Side chains at the interface of a minibinder and a DUF2917 protein

The target was a DUF2917 domain-containing protein from Actinomycetes: MPLVAEDFRHPGAARLEEERGVKLKHGDGHVWLTDATELSDCADASNIAIEARTGVFCFKSDTKSGYLTLELPDTFNIWTQDRPVRATLTAEGKSTVVDAPADELTPVGESGDTGLRSALVEIRVTG

The starting design was a minibinder of 88 residues: NKIRENIEKAAEELKEIIEKNKEYAKIYTSTLQYMAELAAKKAKSTKEFKERFIRLLLRNKELFPKEYVEFLIKAVKKIEKKYGDESQ

Computed backbone of the complex, before any changes:
């Protein structure tokens, strides 16, 4: 199934890894990191805000379905607006899937059920 | 309008209290301040602001020391009284 044979590499990935400590990999082009670095600037309906120990990472989605693979260490909270998100996190070599309903704070990783400092490795918009 | 203005003042006062006590929030100071902002944005009254903030806080109470949760609940109740009911 060649769902996306040429997955889009996230623009500016090398620069953003160096500048912000997030490794942005591939997606369908419909989920991307914005310039916003504070929760108050990441509250639009299409925003997905990620809290990590290194700061706030504000993503945007322009569809009801979309995905981005990445590596964001020490992710501990997901804030959703209109778009629910399925997040995949890794800790100690194991993956955990967390569903973040719309309009909610969803604690994850060290704040979530595992209690482990975790890296966010996939954001998938689910509705 | 005056109701919107009072909600915003209540949220700002709560955010100041959270900032002054940030050592109890560990990594979650911005989380708590945003809870206040979000509650204010969606509320139609200072009573609803208080209710929305407390709901967010209690749903996530394991992130915080129990005594700090209790402190914040008392604080937002006092703030609601100050800005919300018969003062309009």
């Amino acid at each position: 199934m060649p769902l996306v044979a040429e997955d889009f590499r996230h623009p500016g990935a090398a620069r953003l890894e160096e500048e912000r400590g997030v490794k942005l990999k591939h997606g369908d082009g419909h989920v991307w990191l914005t310039d916003a670095t504070e929760l108050s600037d990441c509250a639009d309906a299409s925003n997905i805000a990620i809290e990590a120990r290194t700061g706030v990472f504000c993503f945007k989605s322009d569809t009801k379905s979309g995905y981005l693979t990445l590596e964001l260490p020490d992710t501990f909270n997901i804030w959703t607006q209109d778009r629910p998100v399925r997040a995949t996190l890794t800790a100690e070599g194991k993956s955990t899937v967390v569903d973040a309903p719309a309009d909610e704070l969803t604690p994850v990783g060290e704040s979530g059920d595992t209690g482990l400092r975790s890296a966010l490795v996939e954001i998938r918009v689910t509705g | 309008n005056k109701i919107r203005e009072n909600i915003e003042k209540a949220a700002e006062e709560l955010k100041e209290i959270i900032e002054k006590n940030k050592e109890y929030a560990k990594i979650y100071t911005s989380t708590l301040q945003y809870m206040a902002e979000l509650a204010a944005k969606k509320a139609k009254s200072t009573k609803e602001f208080k209710e929305r903030f407390i709901r967010l806080l209690l749903r996530n109470k394991e992130l915080f020391p129990k005594e700090y949760v209790e402190f914040l609940i008392k604080a937002v109740k006092k703030i609601e009284k100050k800005y919300g009911d018969e003062s309009q």

The site was a patch of target strands bordered by loops. From the binder's second helix, Thr31, Tyr34, Met35 and Leu38 gathered around target Trp79, while binder Ile27 and Tyr28 lay against target Phe76. From the third helix, Arg59, Asn60 and Leu63 followed the target strand bearing Glu104, Leu105 and Pro107.

Every structure here was computed, and each change in binding was a prediction of interface quality, not a measurement. Each step mutated the best design so far, which I will call the template.

The first step was Y34F/M35Y, and the modelled interface deteriorated sharply. Binder Tyr34 had touched target Leu39, Ser40, Ala43 and Trp79 and hydrogen-bonded to Gln81, with binder Met35 also resting on Trp79. The variant could not be placed reliably on the target, so this step could not distinguish the loss of a hydroxyl from the arrival of a bulky ring next door.

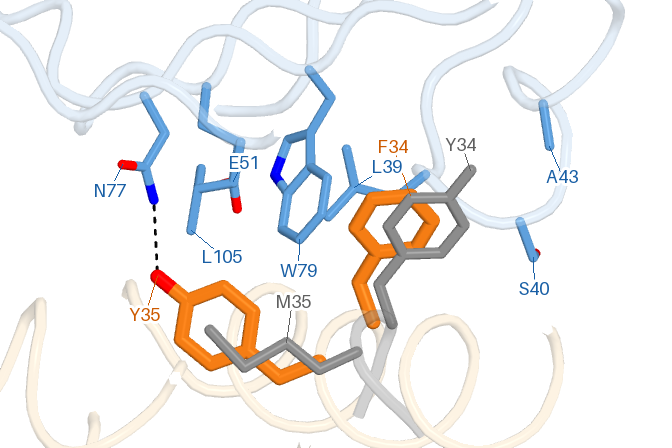
Y34F/M35Y near target Leu39, Ala43 and Trp79, with old side chains in gray, new ones in orange and target residues in blue. These views use one predicted model apiece and draw its polar contacts as dashes; the text counts only contacts that most of the models share.

With R59H, the modelled interface deteriorated. Binder Arg59 had lain against target Glu104 and formed a salt bridge with it. No dependable binding arrangement emerged for the variant, but histidine is shorter and mostly uncharged at neutral pH, so it was plausibly a poorer partner for that carboxylate.

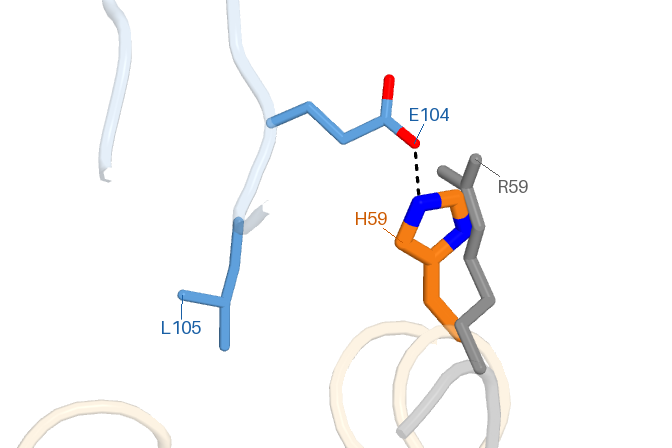
R59H beside target Glu104 and Leu105.

Next came E37L, which greatly improved the modelled interface. Binder Glu37, on the second helix, had only grazed target Ser40, whereas leucine settled against it. Nearby, binder Tyr34 gained contact with target Cys42, and binder Leu38 and Lys41 with target Ala43, although Tyr34 lost its hydrogen bond to target Gln81. A nonpolar side chain is easier to bury than a carboxylate, which may have let the helix fit more closely against this loop. The variant became the template.

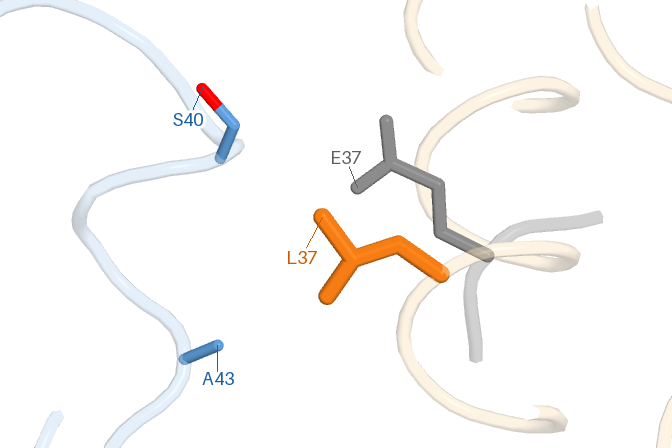
E37L beside target Ser40 and Ala43.

The modelled interface improved with S30P/R59K. At binder position 30, proline brushed target Leu39 and Glu51 as lightly as serine had. Binder Lys59 kept the salt bridge to target Glu104 and added packing that arginine lacked in this template, while binder Lys41 gained a hydrogen bond to the backbone of target Ala43. Neither mutation was tested alone, and both were carried forward.

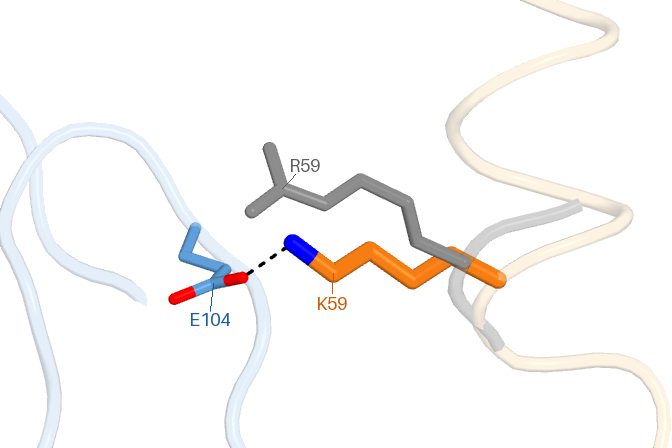
R59K next to target Glu104.

Under I27L/L63Y, the modelled interface deteriorated badly. In the binder's loop, Leu27 still touched target Phe76. Binder Tyr63 retained the contact with target Pro107 and added a hydrogen bond to the backbone of Ser111. Elsewhere, binder Thr31 reached target Leu105, and binder Lys41 lost its hydrogen bond to target Ala43. These modest changes did not explain so large a decline, and the template stood.

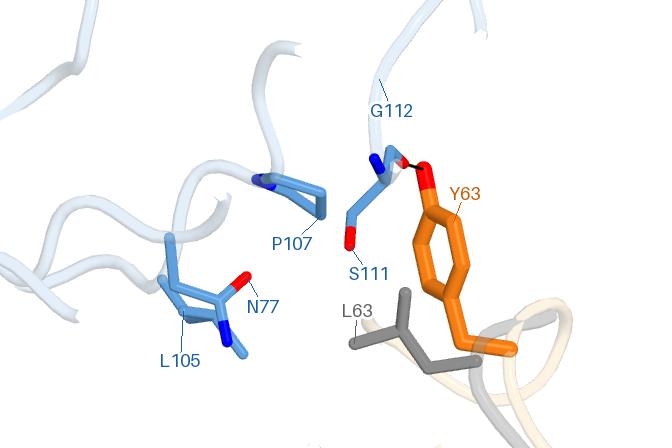
L63Y among target Leu105, Pro107 and Ser111.

I27M/Y34R followed, and the modelled interface deteriorated. Binder Met27 gave up target Phe76 and merely skimmed Arg53. Binder Arg34 still touched target Leu39 and Trp79, and hydrogen-bonded to Gln81 and the backbones of Leu39 and Cys42. But the binder shifted. Despite gains that included a salt bridge from its Lys41 to target Asp103, its Tyr28 lost the hydrogen bond to target Ser111, and its Thr31 lost both the bond to target Asn77 and the packing against Trp79. The new contacts apparently did not make up for the old.

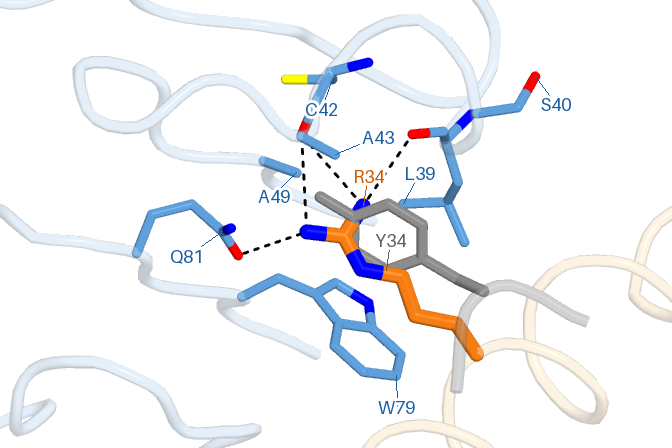
Y34R among target Leu39, Cys42, Trp79 and Gln81.

The next pair, K26G/L56M, improved the modelled interface. Binder position 26, in a loop, made no lasting contact with the target as either residue. On the third helix, Met56 just reached target Trp79, where Leu56 had had no consistent partner. Glycine may have eased the loop's geometry, or flexible methionine may have fitted better, but the contacts offered little explanation. Both mutations joined the template.

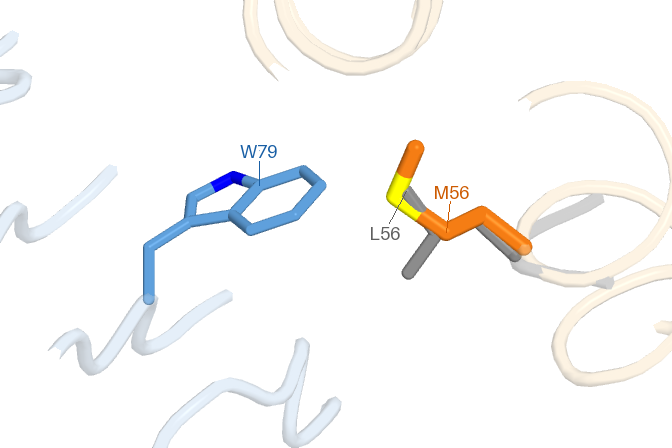
L56M near target Trp79.

With Y28H/N60V, the modelled interface deteriorated. Binder His28 kept the contact with target Phe76 and the hydrogen bond to Ser111, and added a bond to Asn77, but it no longer nestled against Ser111 as tyrosine had. Binder Val60 touched target Pro107 as well as Leu105, while binder Lys59 lost its packing against target Glu104. The lost packing may have outweighed the gains, though either mutation could have been responsible.

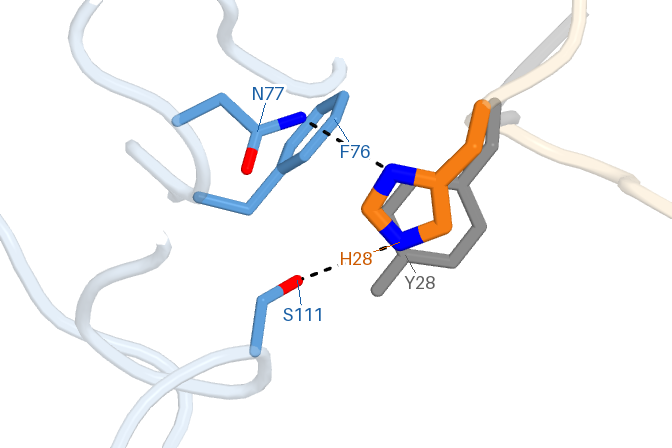
Y28H beside target Phe76, Asn77 and Ser111.

Then came Y34L/L63E, and a steep deterioration of the modelled interface. In the template, binder Tyr34 spanned target Leu39, Ala43 and Trp79, hydrogen-bonding to Gln81 and the backbone of Cys42, and binder Leu63 rested on target Pro107. The variant's placement was too uncertain to read. Losing the aromatic ring and setting a charge beside a nonpolar proline were both plausible costs.

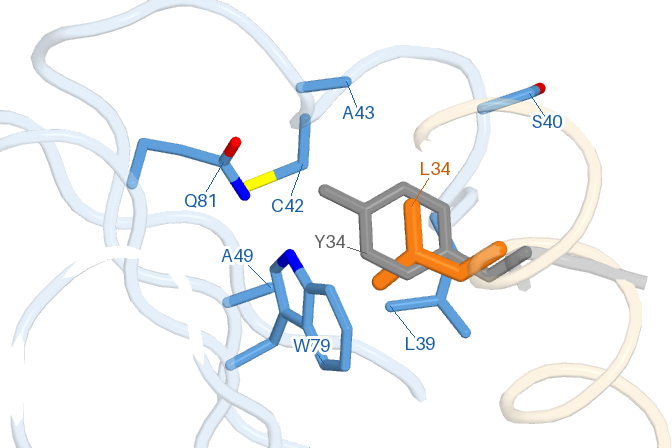
Y34L with target Leu39, Ala43, Trp79 and Gln81.

The modelled interface deteriorated severely with K59V/N60F. Binder Val59 touched target Pro107 but could not replace lysine's salt bridge to target Glu104. Binder Phe60 spread across target Asn77, Leu105 and Pro107, where asparagine had touched only Leu105. Farther off, binder Ile27 left target Phe76, and binder Tyr28 traded target Ser111 for a hydrogen bond to Glu110. The missing charge, the added bulk or both seemed to have disturbed the fit well beyond the third helix.

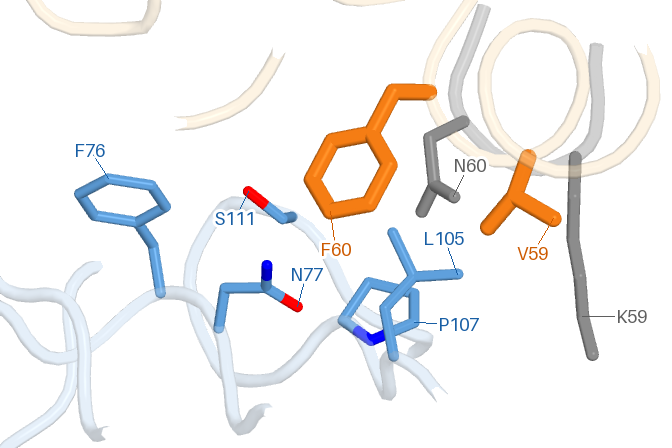
K59V/N60F near target Asn77, Leu105 and Pro107, with the old binder laid onto the new pose.

After Y28A/L63R, the modelled interface deteriorated heavily, and the binder had no reliable predicted position. Alanine could hardly reproduce the reach of binder Tyr28 to target Phe76 and Ser111, and arginine brought a charge to where binder Leu63 had met target Pro107. Either change might have been enough.

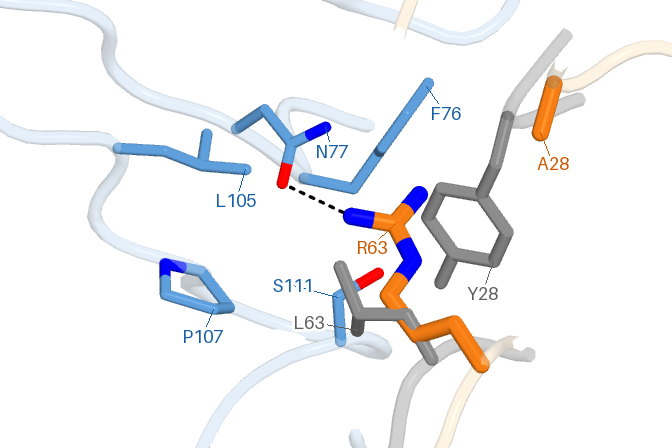
Y28A/L63R with target Phe76, Pro107 and Ser111.

Y34S/N60F brought a large deterioration in the modelled interface. Binder Ser34 kept only target Trp79 from among tyrosine's partners, while binder Phe60 covered target Asn77, Leu105, Pro107 and Ser111. The binder moved, its Ile27 again leaving target Phe76 and its Tyr28 switching from target Ser111 to Glu110. Broader contact at one position had come with losses at others.

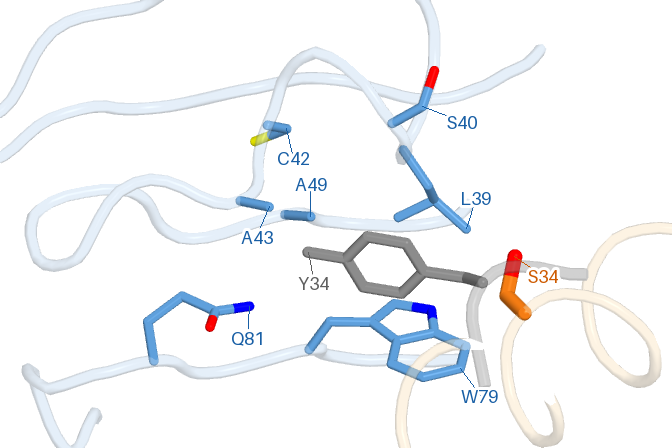
Y34S near target Leu39, Trp79 and Gln81.

Y34F on its own left the modelled interface essentially unchanged. Binder Phe34 lost the hydrogen bonds to target Gln81 and the Cys42 backbone but still lay against Leu39, Ala43 and Trp79. The ring therefore appeared to matter more than its hydroxyl. This also cast suspicion on M35Y in the first step, although the template had changed since then. Tyrosine stayed in place.

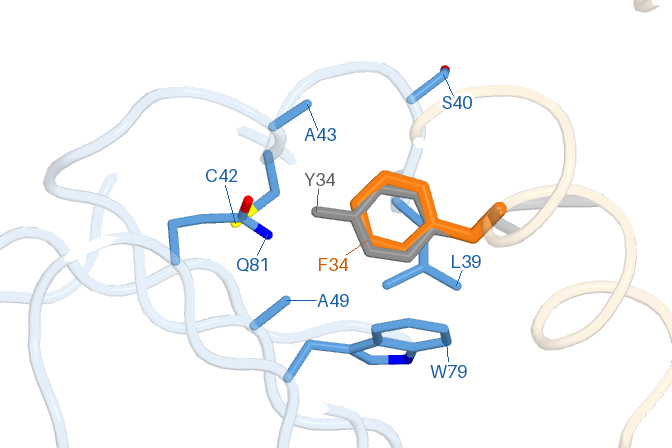
Y34F among target Leu39, Cys42, Ala43, Trp79 and Gln81.

With Y34M/N60F, the modelled interface deteriorated sharply. Binder Met34 touched target Leu39, Trp79 and Leu105, but lacked the Ala43 contact and tyrosine's hydrogen bonds. Binder Phe60 again covered target Asn77, Leu105, Pro107 and Ser111, and the binder shifted. Every variant carrying N60F had now parted binder Ile27 from target Phe76 and binder Tyr28 from target Ser111. That pattern suggested the large ring was displacing them, although N60F was never tested alone.

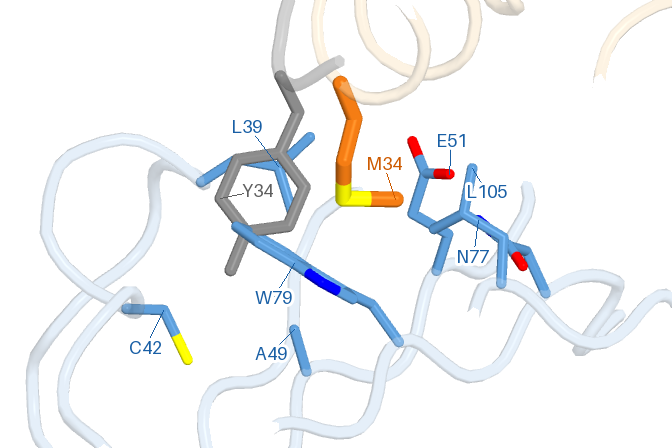
Y34M near target Leu39, Trp79 and Leu105.

The single mutation L37N made the modelled interface deteriorate greatly. Binder Asn37 scarcely met target Ser40, against which leucine had sat closely. Binder Tyr34 also lost its hydrogen bond to the backbone of target Cys42, and binder Met35 came away from target Trp79. Asparagine is near leucine in size but polar, so this supported a preference for nonpolar packing here.

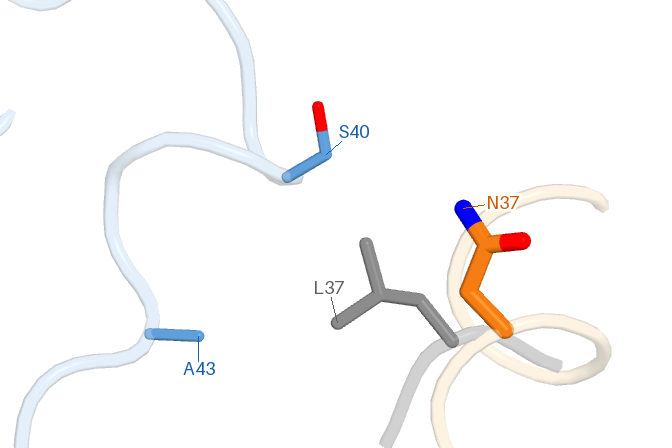
L37N beside target Ser40 and Ala43.

For L37K/K41I, the modelled interface deteriorated. Binder Lys37 still leaned on target Ser40, perhaps through the hydrocarbon part of its side chain, while binder Ile41 only grazed target Ala43, where Lys41 had made firm contact. The cost could have come from the charge at position 37 or from the shorter, branched side chain at 41.

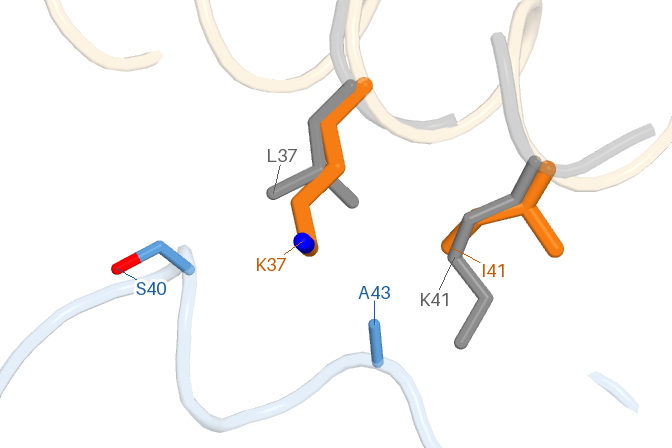
L37K/K41I beside target Ser40 and Ala43.

The best design overall thus carried K26G/S30P/E37L/L56M/R59K. Its modelled interface was greatly improved over the start and was predicted with confidence.

Its sequence was: NKIRENIEKAAEELKEIIEKNKEYAGIYTPTLQYMALLAAKKAKSTKEFKERFIRMLLKNKELFPKEYVEFLIKAVKKIEKKYGDESQ

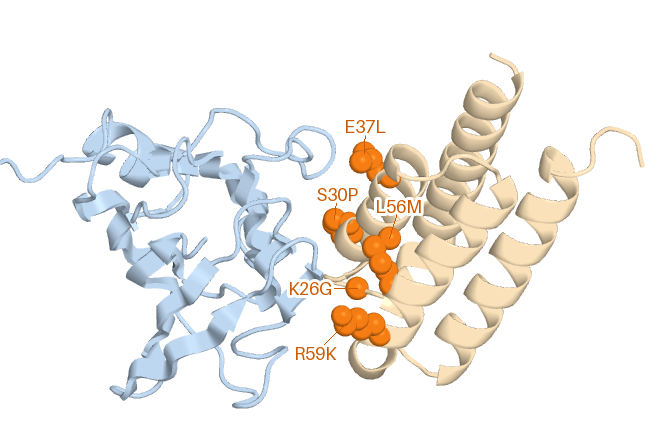
The whole final complex, with the target in pale blue, the binder in pale orange and side chains that differ from the start as orange spheres.

So what did this target want from a binder? The predictions favored a helix that surrounded target Trp79 with Thr31, Met35, Leu38 and an aromatic ring at position 34, either tyrosine or phenylalanine. Binder Thr31 also hydrogen-bonded to target Glu51 and Asn77, and binder Lys42 paired with target Asp103, though neither was varied. The clearest single preference was for nonpolar leucine at binder position 37, against target Ser40. Around this core, the favored design kept Ile27 and Tyr28 on target Phe76, Lys41 on target Ala43, a long, positive side chain at 59 for target Glu104, compact Asn60 on target Leu105 and Leu63 on target Pro107. Binder Gly26, Pro30 and Met56 were favored only as members of pairs.

The predictions argued against glutamate or asparagine at binder position 37 and histidine at 59. More tentatively, since the mutations came in pairs, they disfavored large rings at 35 and 60, non-aromatic residues at 34, and the replacements tried for binder Ile27, Tyr28 and Leu63. Above all, they favored added packing that left the contacts with target Phe76, Trp79 and Ser111 in place.